Two-helix minibinder against a Chitinophagaceae RNA polymerase sigma-70 factor

A lone tryptophan marked one end of the site on the target, an RNA polymerase sigma-70 factor from Chitinophagaceae. From it ran a mostly helical surface of aromatic and aliphatic side chains, bordered by charged ones.

Target sequence: MPFIHLLKQSSLSTRTFTSFELPLKRLALLPHLHASELLQRIGATDDVAAYKELFLRYYERLQAFAAHITQNQFTAEEVVSDVFLRIWLNRTRLGSIDNPQLYLYIAVRNAALNARDKERRHAHRPDSELGELAAGAASDPVQLLLGRETGGLLQSLIRSLPEQCRIILRLVKEEGLRYKEVADLLGISVKTVESQMSIALRRINRGLQPKGETSLN

Starting binder, 71 residues: QDDDDDEESEEEFRKKAKKLVRFLHHMLRKVDKLLRKHNKGDDDEDDEEEAKKKLLKVFRSLAEDLEEMFE

A model of the two together, with the target as the first chain:
């Protein structure tokens, strides 16, 4: 509850942008368009500004998701670059997509799984729990915007979650995907998504409360 | 209380923008490599090559816009 309010009420951000002569606004030509309208413009008119906006908006989140699957930061960059290349090349078919965020995540998942399968054939790599390395240190824009005190504790609690809990929590809470969409994306049941969300939220709520009463639970 | 410390917000933006410029240069090299393979094949009169050339212009333009912001 409190962490989102810091982002919204900061007139400081407005002052910062005006002192920059607003170069950021020139880069973000279409900041208020929904992603579905961006895809529609890209496909209908080869709208370069809409493609740039889509890229700026989603690149880092998709790279973090891909890195979780591939367990390799360089492979994740390759996956995301291939997805954005394919979006442009197939753009005329993408203008009617109802849920562009879900489309992007499905495309990245498929490419990341394919890249991981290739690596398995070459190196016979062990199944690894190394996902913490990619997520924890990343300069996630959402984590930076939450502020150091609340964001640091919340990030630490999220990192302490089991990996599947953490992924599901971020897809639901940070990306706004519905439970059924997450279930389909990850190839699991909706009941599993519900269960993992319940575990994640319970652990986070316990960790955010001030603790004088540690113990009788 | 809010800090009105503009330097921290600017530093965060610059850090994000530098990462993005590096990634855009990686994408430019990738697309250029694909176009070089195509030209060696001597057989593509299709729309795919034009689409890749447009994509090079898009990523070059974006990278140049971002680099100007570092001045």
């Amino acid at each position: 509850m409190p962490f989102i309010h810091l982002l919204k009420q900061s007139s400081l951000s407005t002052r910062t942008f005006t002192s920059f002569e607003l170069p950021l606004k020139r880069l973000a030509l279409l900041p208020h368009l929904h992603a579905s309208e961006l895809l529609q413009r890209i496909g209908a008119t080869d709208d370069v500004a809409a493609y740039k906006e889509l890229f700026l908006r989603y690149y880092e989140r998709l790279q973090a998701f891909a890195a979780h699957i591939t367990q390799n930061q360089f492979t994740a960059e390759e996956v995301v670059s291939d997805v954005f290349l394919r979006i442009w090349l197939n753009r005329t078919r993408l203008g009617s997509i109802d849920n562009p965020q879900l489309y992007l995540y499905i495309a990245v998942r498929n490419a990341a799984l394919n890249a991981r399968d290739k690596e398995r054939r070459h190196a016979h790599r062990p199944d690894s729990e190394l996902g913490e390395l990619a997520a924890g240190a990343a300069s996630d824009p959402v984590q930076l915007l939450l502020g150091r005190e609340t964001g640091g504790l919340l990030q630490s609690l999220i990192r302490s979650l089991p990996e599947q809990c953490r992924i599901i929590l971020r897809l639901v809470k940070e990306e706004g995907l519905r439970y059924k969409e997450v279930a389909d994306l990850l190839g699991i049941s909706v009941k599993t998504v519900e269960s993992q969300m319940s575990i994640a939220l319970r652990r986070i709520n316990r960790g955010l409360q001030p603790k004088g009463e540690t113990s009788l639970n | 209380q809010d800090d009105d410390d503009d330097e921290e917000s600017e530093e965060e933006f610059r850090k994000k923008a530098k990462k993005l410029v590096r990634f855009l240069h990686h994408m430019l090299r990738k697309v250029d490599k694909l176009l070089r393979k195509h030209n060696k094949g001597d057989d593509d009169e299709d729309d795919e090559e034009e689409a890749k050339k447009k994509l090079l212009k898009v990523f070059r333009s974006l990278a140049e816009d971002l680099e100007e912001m570092f001045e």

All structures and changes in binding were computed, not measured. At the start, the binder's first helix lay across target F55 and Y59 and reached the acidic E60, E78 and D82. Its second helix ran from target W88 past Y51, K52 and L56 to L27. Each candidate carried mutations in the working design, meaning the best binder up to that point.

1. Adding L62E to the binder was predicted to make binding weaker. In the second helix, L62 had rested against target F55 and L56, and with glutamate there the binder could not be placed reliably. Burying a charge against those nonpolar side chains was the likely cost.

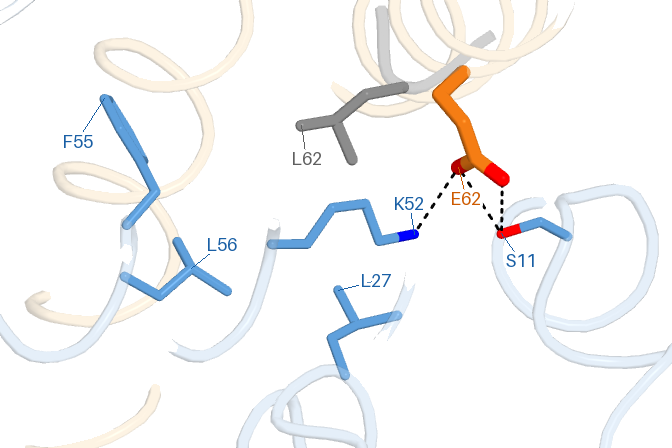
L62E beside target K52, F55 and L56, with the old side chain in gray, the new one in orange and target residues in blue. Each close-up shows one of several predicted models, with close polar atoms joined by dashes; some don't hold up in repeat predictions, and the text doesn't count them.

2. The computed effect of F23I on binding was strongly favorable. In the first helix, F23 had touched target F55, Y59, E77, V80 and S81, whereas isoleucine kept only Y59 and E77. Binder K19 gained a hydrogen bond to target Q63, and binder M27 and K30 reached target L85, although binder V58 lost target K52 and binder F59 lost target F55. The smaller side chain may have let the helix settle better. F23I entered the working design.

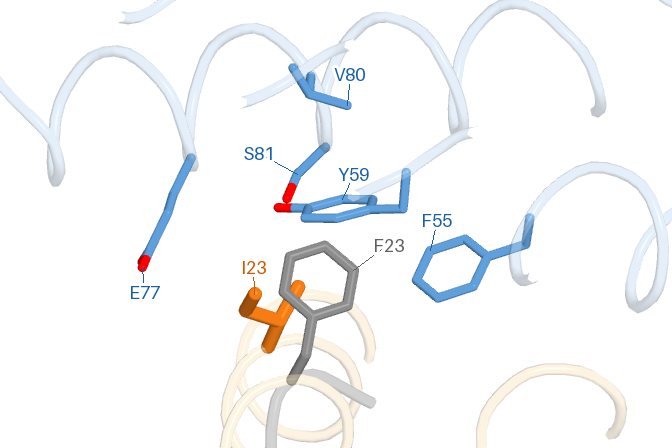
F23I with target F55, Y59, E77, V80 and S81.

3. V58I improved predicted binding. This second-helix position kept its contacts with target V48 and Y51 and added K52 and W88, while binder K54 lost its salt bridge to target D46. The extra methylene probably filled space that valine had left open. V58I was carried forward.

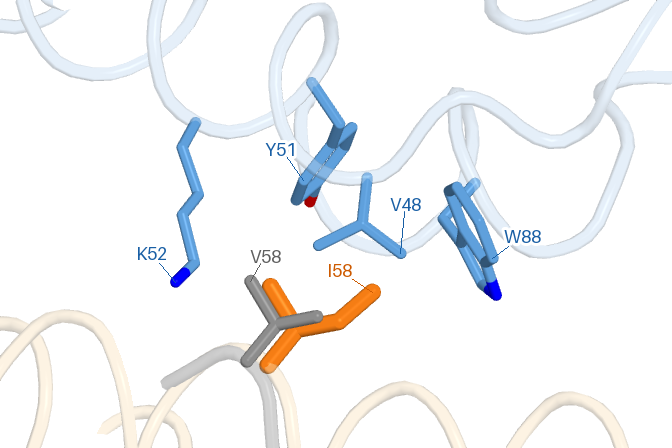
V58I among target V48, Y51, K52 and W88.

4. Against the target, the K30E, I58V, L62K candidate was predicted to perform far worse than the working design, and no dependable binding mode emerged. Binder K30 had formed salt bridges with target E78 and D82, which glutamate would be expected to repel. I58V undid the previous gain, and L62K put a charge where leucine had met target K52, F55 and L56. Any of these could have contributed.

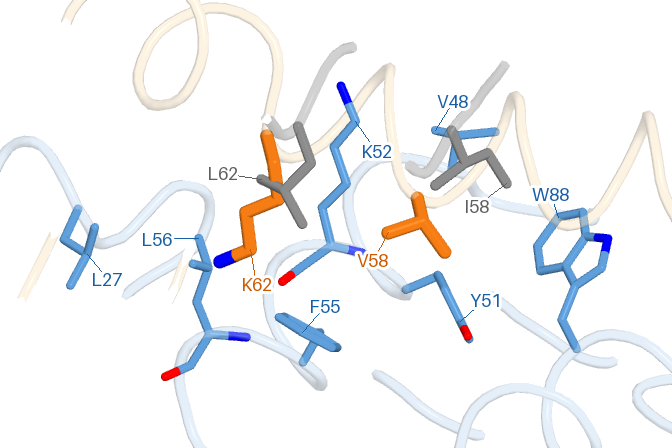
I58V and L62K, laid onto the earlier design's pose, near target Y51, K52, F55, L56 and W88.

5. Relative to the working design, D65W made the modelled interaction neither stronger nor weaker. Late in the second helix, a salt bridge to target K52 gave way to nonpolar contact with target L27, L29 and L56, and the binder shifted. The gain and loss may have cancelled, and the mutation was not kept.

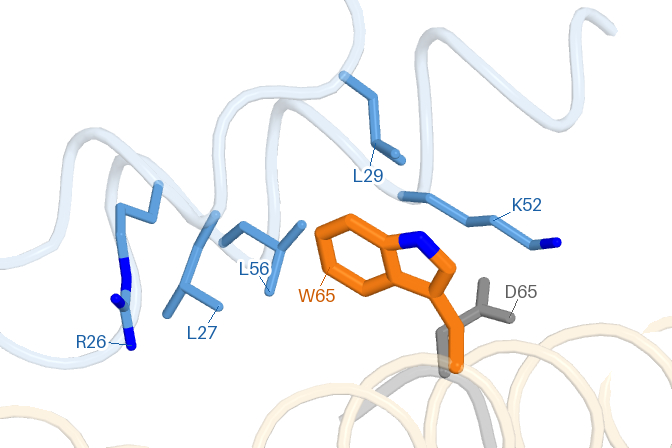
D65W with target L27, L29, K52 and L56.

6. E10K, F13I and L55N yielded a binder expected to grip the target far less firmly, with no trustworthy placement. In the first helix, E10 had made no lasting contact and F13 had leaned on target L24. In the second, L55 had nestled among target Y51, L85, W88 and L89. A polar amide in that hydrophobic pocket was a plausible cause, though it was not tested alone.

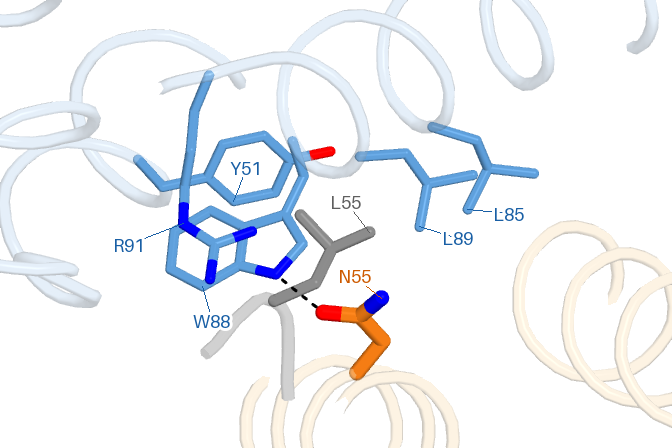
L55N among target Y51, L85, W88 and L89.

7. Adding F13L, L20R and K54L was predicted to make binding much weaker. Binder L13 only grazed target L24, while L54 stayed against target W88. Binder R20 gave up the leucine's contact with target Y59 for a salt bridge to E60 and contact with L56, including a hydrogen bond to its backbone. The binder shifted, and its K16 lost target E60. The new polar bonds perhaps failed to repay the lost packing, but no single mutation could be blamed.

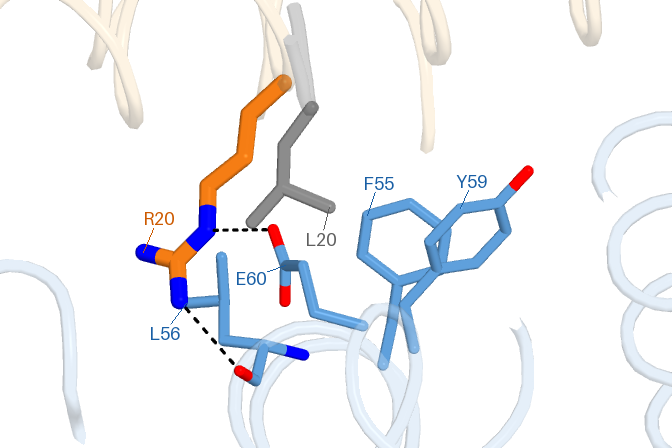
L20R with target F55, L56, Y59 and E60.

8. The joint effect of E8P, K16R and D65E on computed binding was favorable. In the binder's N-terminal loop, P8 met target L22, where E8 had lacked a steady partner. Binder K16 had simply lain against target E60, but arginine formed a salt bridge with it, touched target L24 and hydrogen-bonded to the backbone of target L22. Binder E65 preserved the salt bridge to target K52. Engaging the target's loop probably helped, though the credit could not be divided. All three joined the working design.

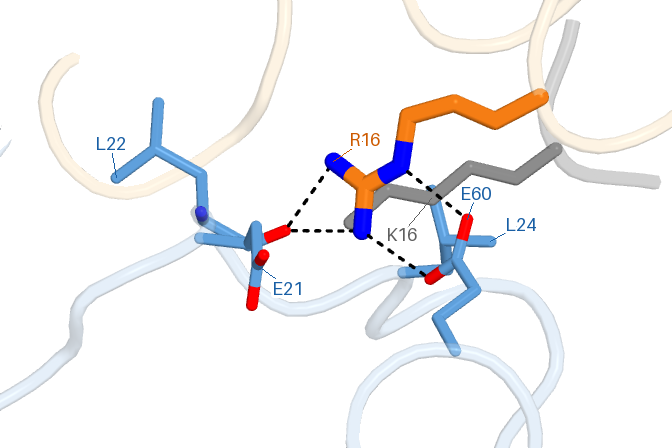
K16R with target E21, L22, L24 and E60.

9. L20F, A51N and L62M together impaired predicted binding. Binder F20 kept target F55 and Y59 and added L24 and E60, and binder M62 retained the leucine's partners. A51N traded a backbone hydrogen bond with target W88 for a hydrogen bond to R91. Binder K19 gained a salt bridge to target E60, but binder K54 came close to the like-charged target R91. That repulsion, or crowding by the new ring, may have outweighed the added contacts.

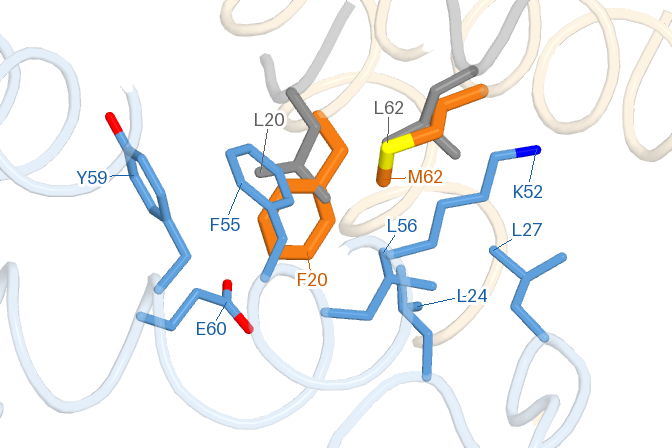
L20F and L62M near target K52, F55, L56, Y59 and E60.

10. The M69I candidate was modelled as performing on par with the working design. Near the binder's C-terminus, both side chains lay against target L27, suggesting that either hydrophobic shape served. M69 stayed.

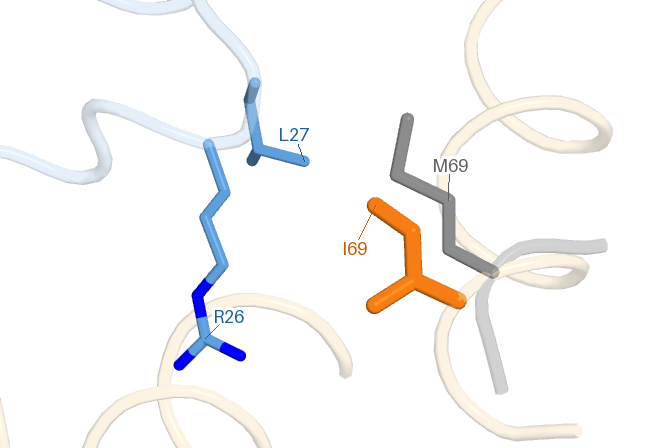
M69I beside target R26 and L27.

11. Relative to the working design, D5P left the predicted interaction about as strong. Binder D5, in the N-terminal loop, had no regular partner, and proline merely brushed target L22. Packing was lost between binder P8, F13 and K30 and target L22, L24 and E78, respectively. The contacts did not explain why this cost so little. D5P was set aside.

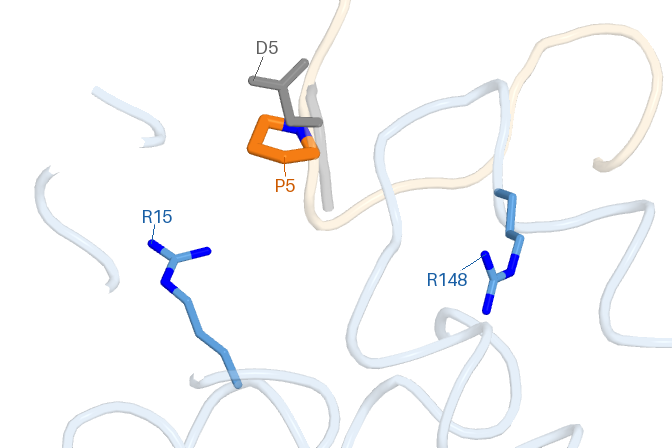
D5P with target R15 and R148.

12. L55D yielded a binder predicted to hold the target much less firmly. The leucine's packing against target Y51, L85, W88 and L89 gave way to an uncertain complex. A short carboxylate would presumably leave that pocket underfilled while paying heavily to shed its water.

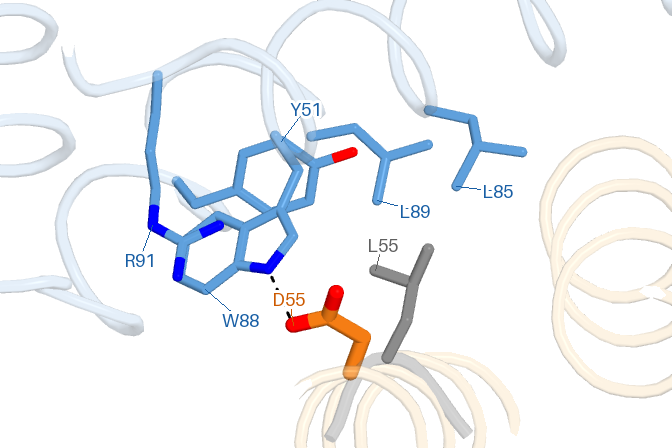
L55D among target Y51, L85, W88 and L89.

13. Adding E12A was expected to make no real difference to binding. Neither side chain at this first-helix position engaged the target consistently, which probably explained the result. E12 was retained.

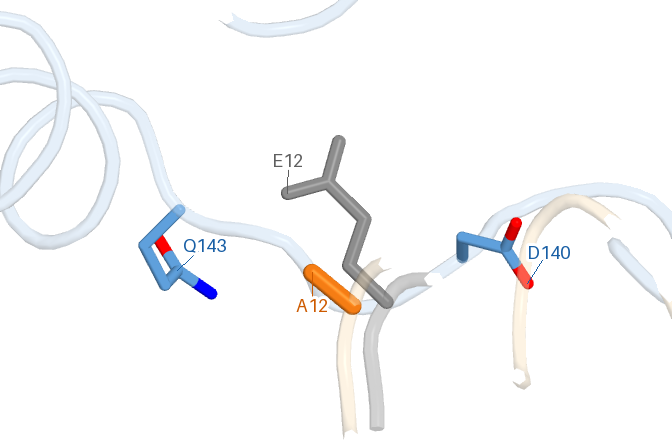
E12A with target D140 and Q143.

14. The effect of L34M on predicted binding was neutral. In the first helix, L34 had made no persistent target contact, and methionine only skimmed target L89, apparently too lightly to matter. It was not adopted.

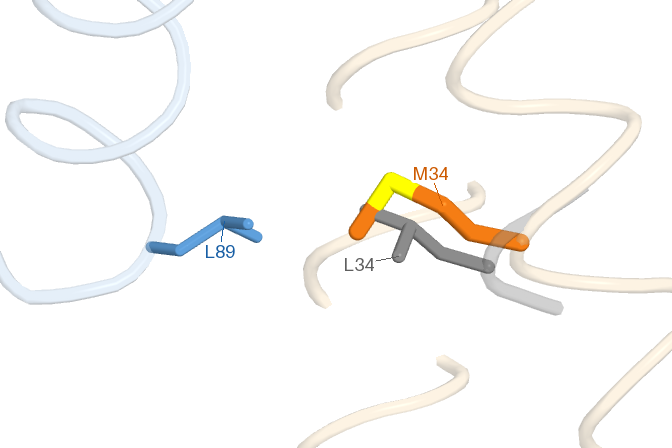
L34M beside target L89.

15. L55K severely impaired computed binding. Leucine had fitted among target Y51, L85, W88 and L89, but with lysine no convincing arrangement was found. Since aspartate had also fared badly, the pocket seemed to reject charge of either sign.

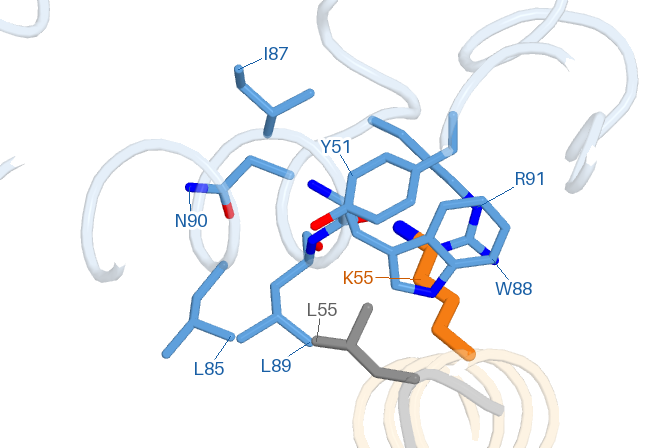
L55K, laid onto the earlier design's pose, near target Y51, L85, W88 and L89.

The best design overall was candidate 8, which carried E8P, K16R, F23I, V58I and D65E. It was predicted to bind far better than the starting binder, and its interface was modelled with confidence.

Final sequence: QDDDDDEPSEEEFRKRAKKLVRILHHMLRKVDKLLRKHNKGDDDEDDEEEAKKKLLKIFRSLAEELEEMFE

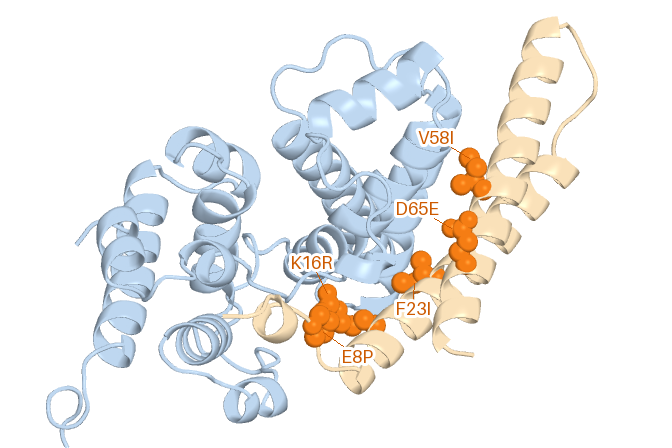
The whole final complex, with the target in pale blue, the binder in pale orange and side chains that differ from the start as orange spheres.

The predictions favored an aliphatic core on the binder's second helix: leucine at 55 in the pocket of target Y51, L85, W88 and L89, isoleucine over valine at 58 beside target W88, and leucine at 62 against target F55 and L56. On the first helix they strongly preferred isoleucine to phenylalanine at 23. Binder L20 covered target F55 and Y59, and both candidates that replaced it fared worse, although each carried other mutations.

Around that core, the favored design paired opposite charges: binder E10 with target R26, R16 with target E60, K30 with target E78 and D82, and E65 with target K52. Binder P8, F13 and R16 also engaged the target loop around L22 and L24, though their separate contributions were not established. Binder positions 5, 12, 34, 65 and 69 each tolerated a single mutation without benefit. The predictions argued most clearly against a charge at binder 55 or 62. Less certainly, because the mutations came in groups, they disfavored a polar amide at 55, arginine or phenylalanine at 20, and an acid at 30 facing the target's acidic edge.